Target: Helix-turn-helix protein, from Sphingomonadaceae.

Target sequence, numbered from its first residue: MDDVKVQVLPDGRVARADAAKFLGYQPKTLAEWHRLGKGPQSRMVGGRRFYHIDDLRTFAQGAAA

Starting nanobody, numbered sequentially rather than by an antibody scheme: QVQLQESGGGLVQTGGSLRLSCKASGRDSSIILMAWSRQAPGKQREFVASIFSVLGLTYYSGSVKGRFTVSRDNAKETVYLQMNDLKPEDSAVYYCAAMARPYSDPDGLPEKYWGRGTQVTVSS

Structure prediction before any mutation:
Amino acid sequence: MDDVKVQVLPDGRVARADAAKFLGYQPKTLAEWHRLGKGPQSRMVGGRRFYHIDDLRTFAQGAAA
Amino acid sequence: QVQLQESGGGLVQTGGSLRLSCKASGRDSSIILMAWSRQAPGKQREFVASIFSVLGLTYYSGSVKGRFTVSRDNAKETVYLQMNDLKPEDSAVYYCAAMARPYSDPDGLPEKYWGRGTQVTVSS
């Protein structure tokens, strides 16, 4: 396994910083994508933005469609 | 730019096995995932399997799950597709794809690159 550490919660949720690591981007890039209405789907939970690992996969695979 | 070169296709009997390889080159991009798709004559190209660079997570189409295995050699950026228990409906041109971000565009959406394909024919 790569040395990159990405924390995936038991329910599949991933905080923005870990989602960025998973995709090979910086957290600010994901934040900017969200402001522009693009990038992977995300949800606000308890005042924090989370991504689901399945949505990160769909984004990466679907961006090539 | 990412360049992809598939190999390992050929003719095989029903129930047989075949291993495809895809070597990625052109190191001006960060590869996010590599994938296999296939296209039979007269049909739409369909997703087969993918593997992510980070965590090595894999995903399979329902039609190949349990029979095909995607894997990767991290040091050489080669992806393999082990195809077991092959059936005539698996006959197709198999394409390797990569989703990558050029280093020159660190905020850009991932871009997709395709190989030229390799023919797999499964005989009855």

Every structure and binding outcome here is a computational estimate from predicted interfaces; none has been measured.

## Mutant 1: P110I

The starting nanobody is the first incumbent. Its P110 sits in CDR3. What happens if this rigid residue becomes I, a branched aliphatic one?

Prediction: P110I is expected to be a far weaker binder than the incumbent. P110 rests against the target's Y25 and F59, but with I110 the model no longer settles on a reliable interface. Both side chains are nonpolar, so the loss may stem from shape rather than polarity. The incumbent stays.

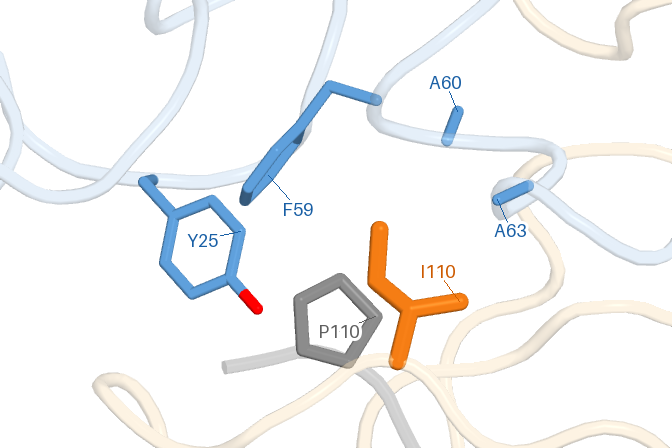
P110I in CDR3, with the old side chain in gray, the new one in orange and the target's Y25, F59, A60 and A63 in blue. Only one of the repeated predictions is pictured each time, with dashes for its possible hydrogen bonds; the discussion ignores those that don't recur across predictions.

## Mutant 2: I32L, Y59P, R101Y

Three mutations arrive together: I32L in CDR1, Y59P in CDR2 and R101Y in CDR3. Can the interface absorb them all?

Prediction: this mutant is expected to bind much more weakly, so the incumbent remains. Before the change, I32 packs against the target's L23 and Y25, Y59 lies on R57, and R101 contacts Y25 while its side chain hydrogen-bonds to the backbone of G24. Afterward, no contact can be read with confidence. Y101 lacks R's positive charge, but the three effects cannot be separated.

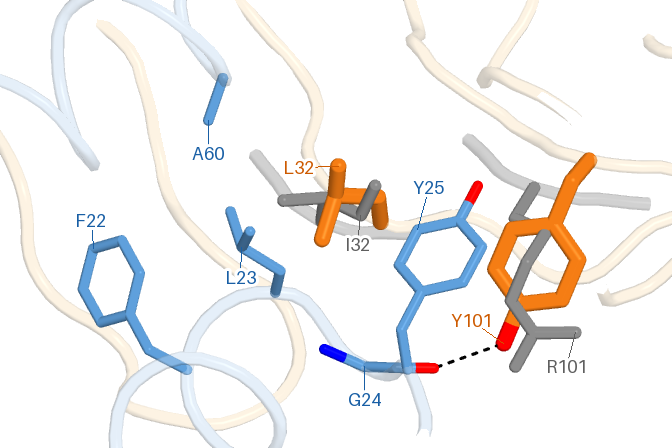
I32L and R101Y beside the target's F22, L23, G24, Y25 and A60.

## Mutant 3: S50L, V54P, L109K

Here S50L and V54P alter CDR2, while L109K puts a charge into CDR3. Does the target welcome this mix?

Prediction: the mutant is expected to be a much weaker binder, and the incumbent is kept. In the incumbent, S50 hydrogen-bonds to the target's Q61, V54 packs on V4 and F22, and L109 packs on W33 and F59. The model finds no dependable replacement for these contacts. A charged K facing two aromatic residues is a plausible problem, though S50L and V54P may share the blame.

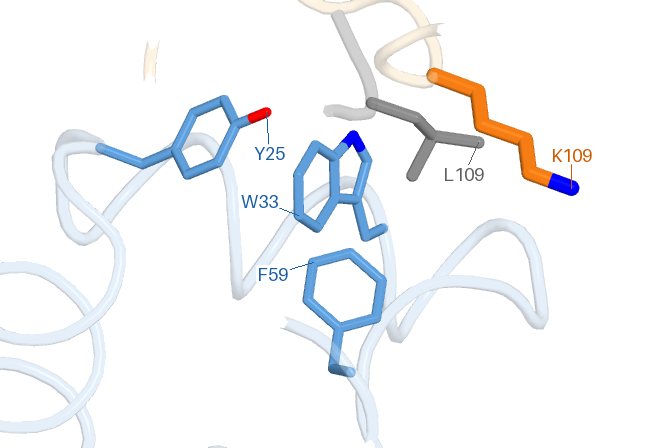
L109K in CDR3, near the target's Y25, W33 and F59.

## Mutant 4: I32M, R101M, P106V

I32M changes CDR1, and R101M and P106V change CDR3. All three new side chains are nonpolar. Is that enough?

Prediction: far weaker binding is expected, and the incumbent holds its place. I32 had packed on the target's L23 and Y25, R101 had held G24 and Y25, and P106 had only grazed Y25 and T29. The new interface is too uncertain to interpret. M101 cannot supply R's charge or its hydrogen bond, which may matter, but no single mutation is isolated.

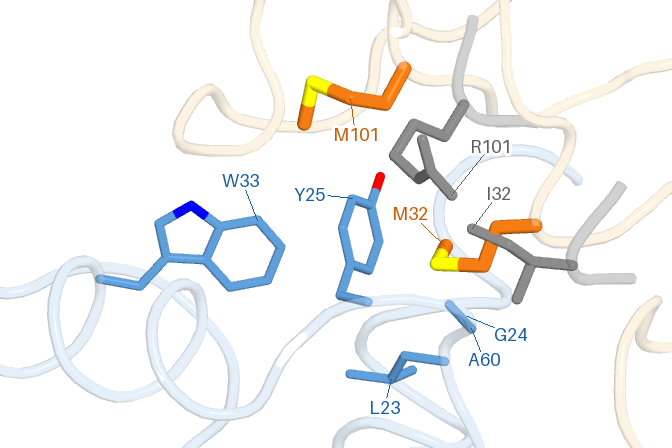
I32M and R101M near the target's L23, G24, Y25, W33 and A60.

## Mutant 5: I32T

Now CDR1 changes alone: I32 becomes T, which is smaller and more polar. How much can one such change do?

Prediction: I32T is expected to be a far weaker binder than the incumbent, which therefore stays. I32 packs on the target's L23 and Y25; for T32, the modelled interface is no longer trustworthy. With less nonpolar surface, T probably suits the L23 side of this site poorly.

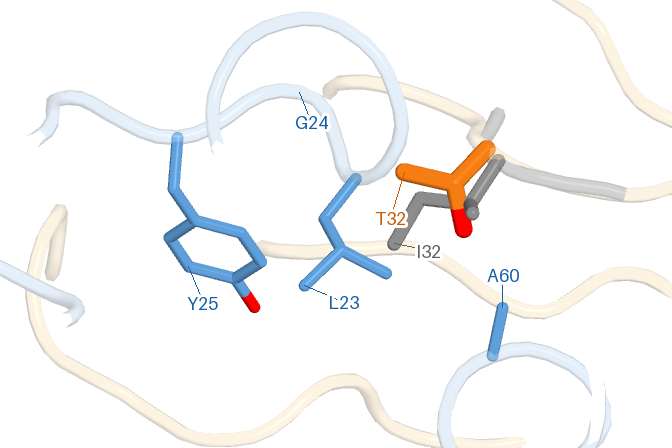
I32T in CDR1, with the target's L23, G24, Y25 and A60.

## Mutant 6: S53R

S53 lies in CDR2. What does a long, positively charged R do in its place?

Prediction: S53R is expected to be a stronger binder and becomes the incumbent. S53 merely brushes the target's D2, whereas R53 forms a salt bridge with it, a natural pairing of opposite charges. That may help, but R72 gives up its own salt bridge with D2, and I32 loses its contact with Y25. The charge pairing is moved rather than simply added, so the gain is only partly explained.

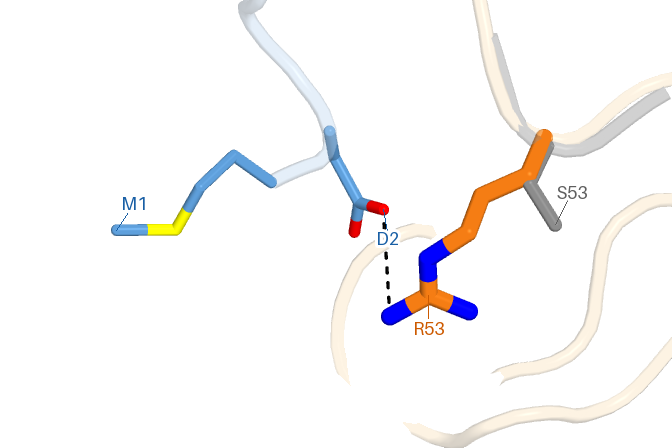
S53R in CDR2, beside the target's M1 and D2.

## Mutant 7: I32W, L33V, R101K

With R53 in place, CDR1 takes I32W and L33V, and CDR3 takes R101K. Will a larger aromatic, a shorter aliphatic and a retained positive charge work together?

Prediction: the mutant is expected to bind far more weakly, leaving the incumbent unchanged. I32 had packed on the target's L23, L33 on A60 and Q61, and R101 on Y25, with a side-chain hydrogen bond to G24's backbone. None of these contacts is confidently recovered. W's bulk may be hard to fit, but the trio hides each mutation's share.

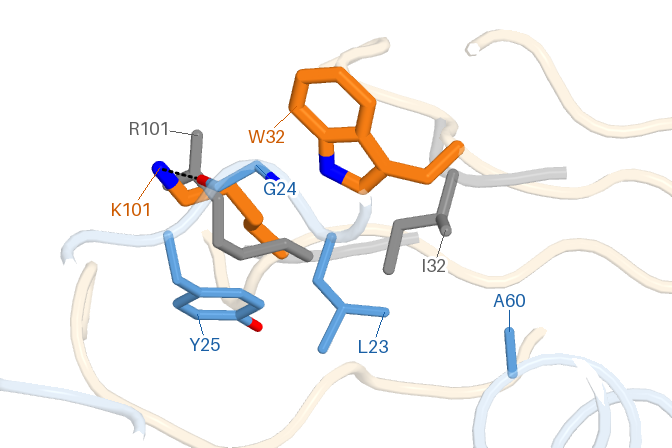
I32W and R101K near the target's L23, G24, Y25 and A60.

## Mutant 8: I32L, R53Y, D107E

This mutant combines I32L in CDR1, R53Y in CDR2 and D107E in CDR3. D and E carry the same charge; does the extra length matter?

Prediction: a much weaker binder is expected, so the incumbent is retained. L32 still packs on the target's L23. Y53 loses the salt bridge with D2 and only skims M1. E107 keeps its packing on T29 and its backbone hydrogen bond to W33, but not D107's hydrogen bond to T29. The lost polar contacts may contribute, though their separate weights are unknown.

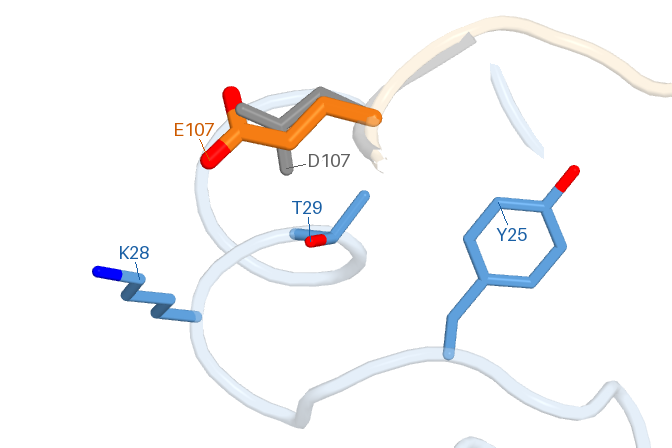
D107E in CDR3, with the target's Y25, K28 and T29.

## Mutant 9: L55I, M99F, L109I

L55I is in CDR2; M99F and L109I are in CDR3. All the side chains involved are nonpolar. Are they interchangeable?

Prediction: this mutant is expected to be a weaker binder, and the incumbent stays. I55 still packs on the target's V6 and F22. F99 covers A60 and Q61 instead of A60 and A64, and I109 keeps F59 but leaves W33. S50 also loses its hydrogen bond to Q61. Reduced contact with W33 may hurt, but the changes come as a set.

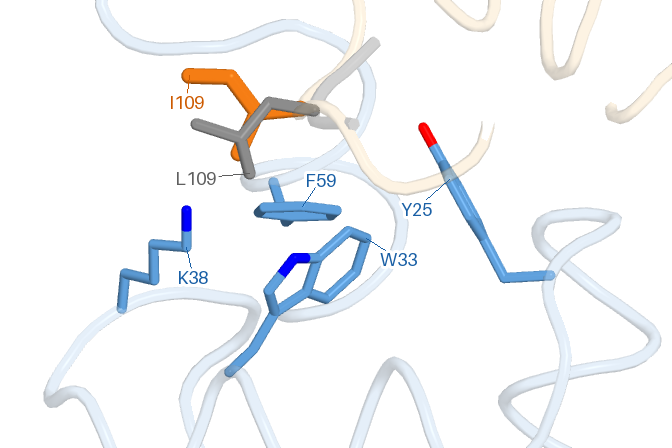
L109I in CDR3, near the target's Y25, W33, K38 and F59.

## Mutant 10: G108Q

G108 in CDR3 has no side chain to speak of. What if it gains Q's long, polar one?

Prediction: G108Q is expected to be a weaker binder, so the incumbent is kept. The backbone hydrogen bond from position 108 to the target's Y25 survives, and Q's side chain adds no contact. What is seen at the interface does not explain the loss.

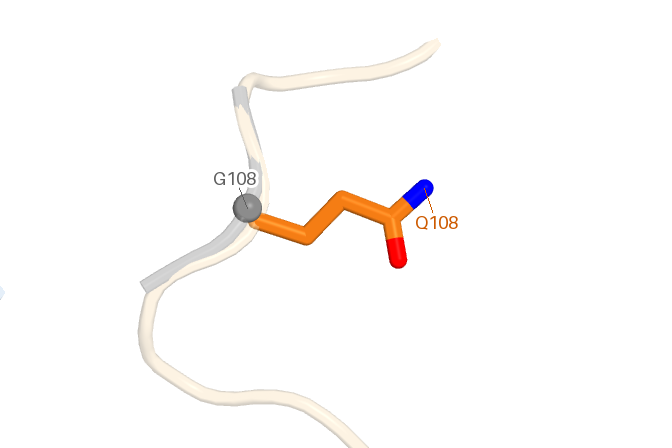
G108Q in CDR3, with no target residue close enough to be drawn.

## Mutant 11: L57P, L109P, K112V

Two leucines become prolines, L57P in CDR2 and L109P in CDR3, while K112V removes a charge from CDR3. Does the site tolerate the change?

Prediction: much weaker binding is expected, and the incumbent remains. L57 had packed on the target's F22 and I53, and L109 on W33 and F59; K112 had made only light contact with Q61 and A64. The mutant's interface cannot be modelled reliably. P offers less nonpolar side chain than L, a possible cost, but K112V's effect stays unresolved.

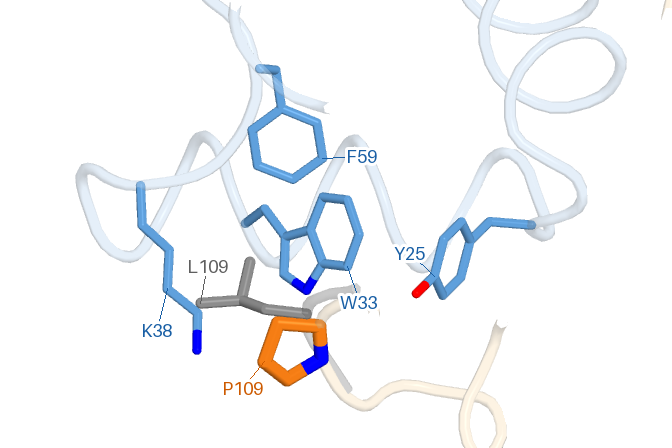
L109P in CDR3, beside the target's Y25, W33, K38 and F59.

## Mutant 12: R53S, M99I, S104G

R53S restores the original CDR2 residue, while M99I and S104G alter CDR3. What does the combination do?

Prediction: the mutant is expected to be a stronger binder and takes over as incumbent, carrying S53, I99 and G104. Yet S53 loses the salt bridge with the target's D2, I99 touches A60 and A64 more lightly than M99 did, and position 104 has no lasting contact before or after. N74 gains M1 and R101 gains G24, but these contacts do not clearly account for the improvement, nor show which mutation matters.

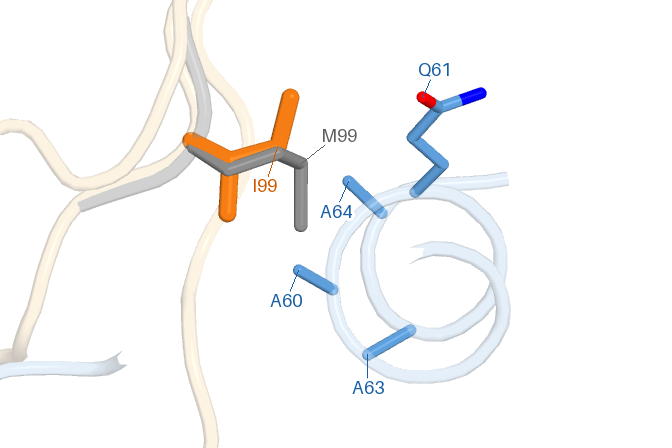
M99I in CDR3, with the target's A60, Q61, A63 and A64.

## Mutant 13: I32F

CDR1 is tested alone again, with I32 becoming the larger, aromatic F. Is more nonpolar surface better?

Prediction: I32F is expected to bind more weakly than the incumbent, which stays. F32 keeps the contact with the target's L23 and even adds A60, so contacts alone do not explain the result. F's extra size may fit less comfortably than I.

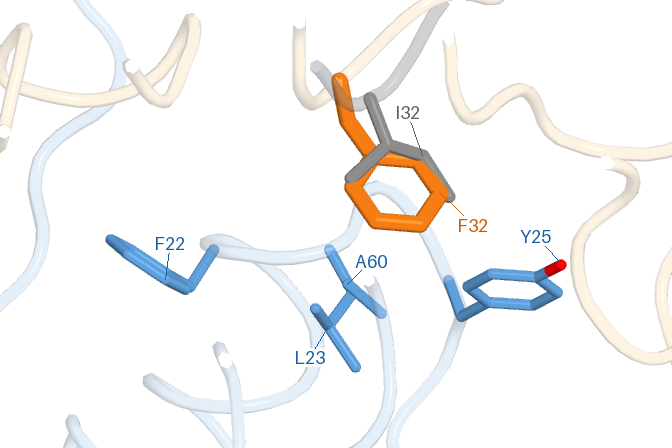
I32F in CDR1, near the target's F22, L23, Y25 and A60.

## Mutant 14: K112A

K112 is a long, charged residue in CDR3. What follows from trimming it to A?

Prediction: K112A is expected to be a stronger binder and becomes the incumbent. Position 112 packs on the target's A64 both before and after. Around it, I99 gains A63, W114 gains A64 and F47 gains Q61. A small, nonpolar residue probably suits this alanine-lined patch better than a charged one.

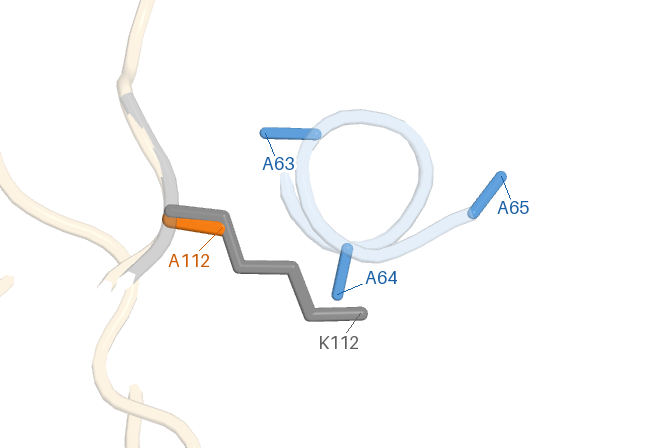
K112A in CDR3, with the target's A63, A64 and A65.

## Mutant 15: I32M, F52T, P102F

I32M lies in CDR1, F52T in CDR2 and P102F in CDR3. Can an aromatic in one loop make up for losing one in another?

Prediction: the mutant is expected to be a far weaker binder, so the incumbent stands. The nanobody shifts on the target, and none of the three new residues keeps a steady contact. I32 had packed on L23, and F52 on F22, R57 and A60. Replacing F52 with small, polar T may remove an important nonpolar contact, but the mutations are not separated.

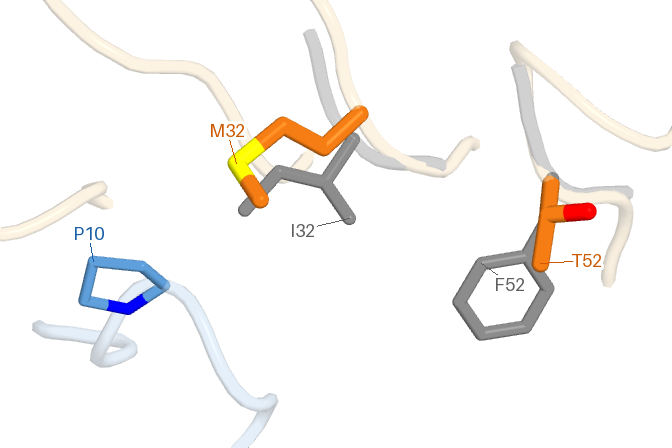
F52T and I32M, with the old binder laid onto the new pose and the target's P10 drawn.

## Mutant 16: S53R

S53R returns in CDR2, now alongside I99, G104 and A112. Does it act as it did before?

Prediction: S53R is expected to bind about as well as the incumbent, which is kept. R53 again forms a salt bridge with the target's D2, where S53 has no steady contact. In this background, the added charge pairing brings no clear benefit.

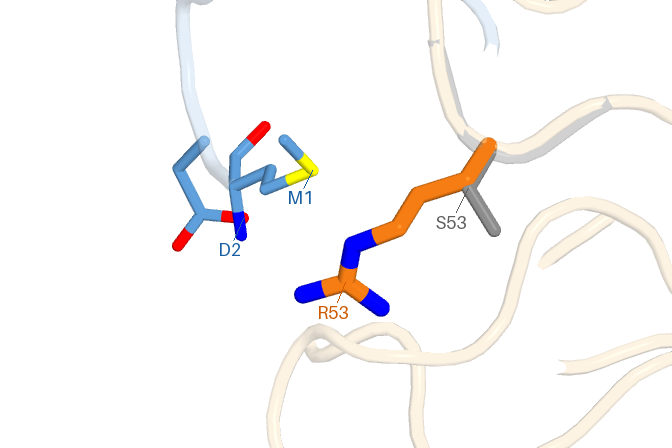
S53R in CDR2, near the target's M1 and D2.

## Mutant 17: E111K

E111K reverses a charge in CDR3. How sensitive is the interface to it?

Prediction: little change in binding is expected, and the incumbent stays. E111 and K111 both graze the target's A63 without a firm contact, which probably explains why the reversal matters little.

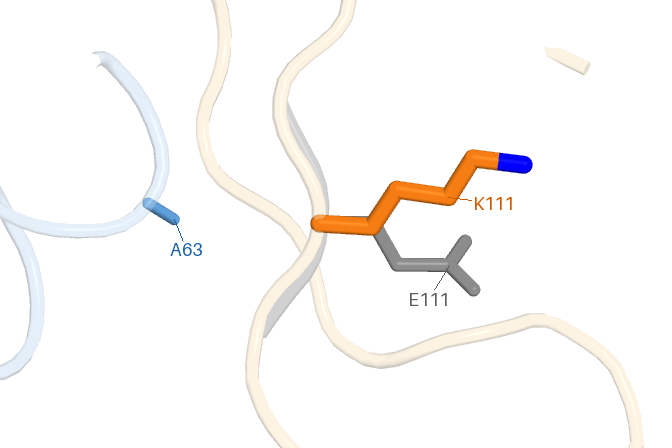
E111K in CDR3, beside the target's A63.

## Mutant 18: A112L

Position 112 in CDR3 now goes from A to the larger L. Does more nonpolar surface help here?

Prediction: A112L is expected to be a far weaker binder, and the incumbent remains. L112 packs on the target's A63 as well as A64, but W114 loses A64. The bulkier side chain may crowd its neighbor.

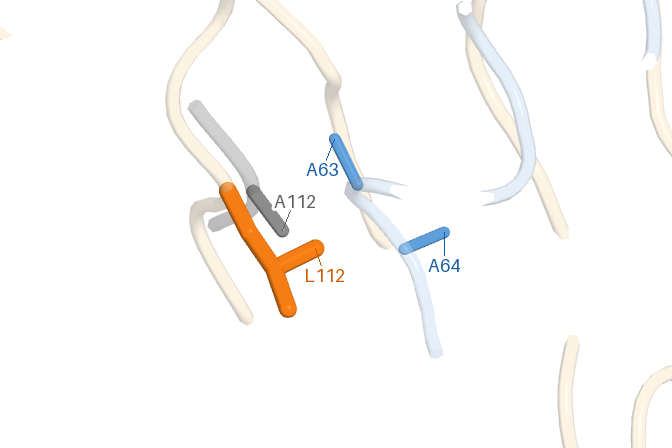
A112L in CDR3, with the target's A63 and A64.

## The final design

The last incumbent is the overall best. It differs from the starting nanobody by M99I, S104G and K112A, and is expected to be a far stronger binder than that start.

Final sequence: QVQLQESGGGLVQTGGSLRLSCKASGRDSSIILMAWSRQAPGKQREFVASIFSVLGLTYYSGSVKGRFTVSRDNAKETVYLQMNDLKPEDSAVYYCAAIARPYGDPDGLPEAYWGRGTQVTVSS

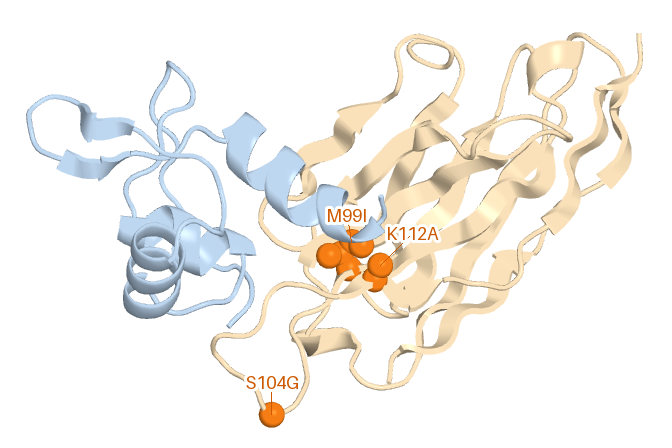
The whole final complex, with the target in pale blue, the binder in pale orange and the side chains that differ from the start as orange spheres.

## What this target wants from a binder

The predictions favor a largely nonpolar surface with a few well-placed polar contacts. In CDR1, I32 meets the target's L23. T and F each do worse there alone; L, M and W appear only in weaker combinations. L33 covers A60 and Q61.

In CDR2, F52, V54, L55 and L57 form a nonpolar face around F22, while S50 hydrogen-bonds to Q61. Their replacements appear only in weaker groups, so each one's importance is uncertain. Position 53 is more forgiving: a positive charge can pair with D2, but its benefit depends on the background.

In CDR3, L109 and P110 suit the aromatic surface of W33 and F59, with P110 also meeting Y25. P110I fails alone; K, I and P at 109 occur only in weaker combinations. R101 and D107 supply polar contacts to G24 and T29, though their replacements are never isolated. G108 is better left without a long side chain.

Near A63 and A64, the predictions favor a small, nonpolar residue at 112: A improves on K, while L is too much. I99 belongs to the best design, but its own contribution is unproven. The clearest things to avoid are polarity or extra bulk at 32, replacing P110 with I, and bulk at 112.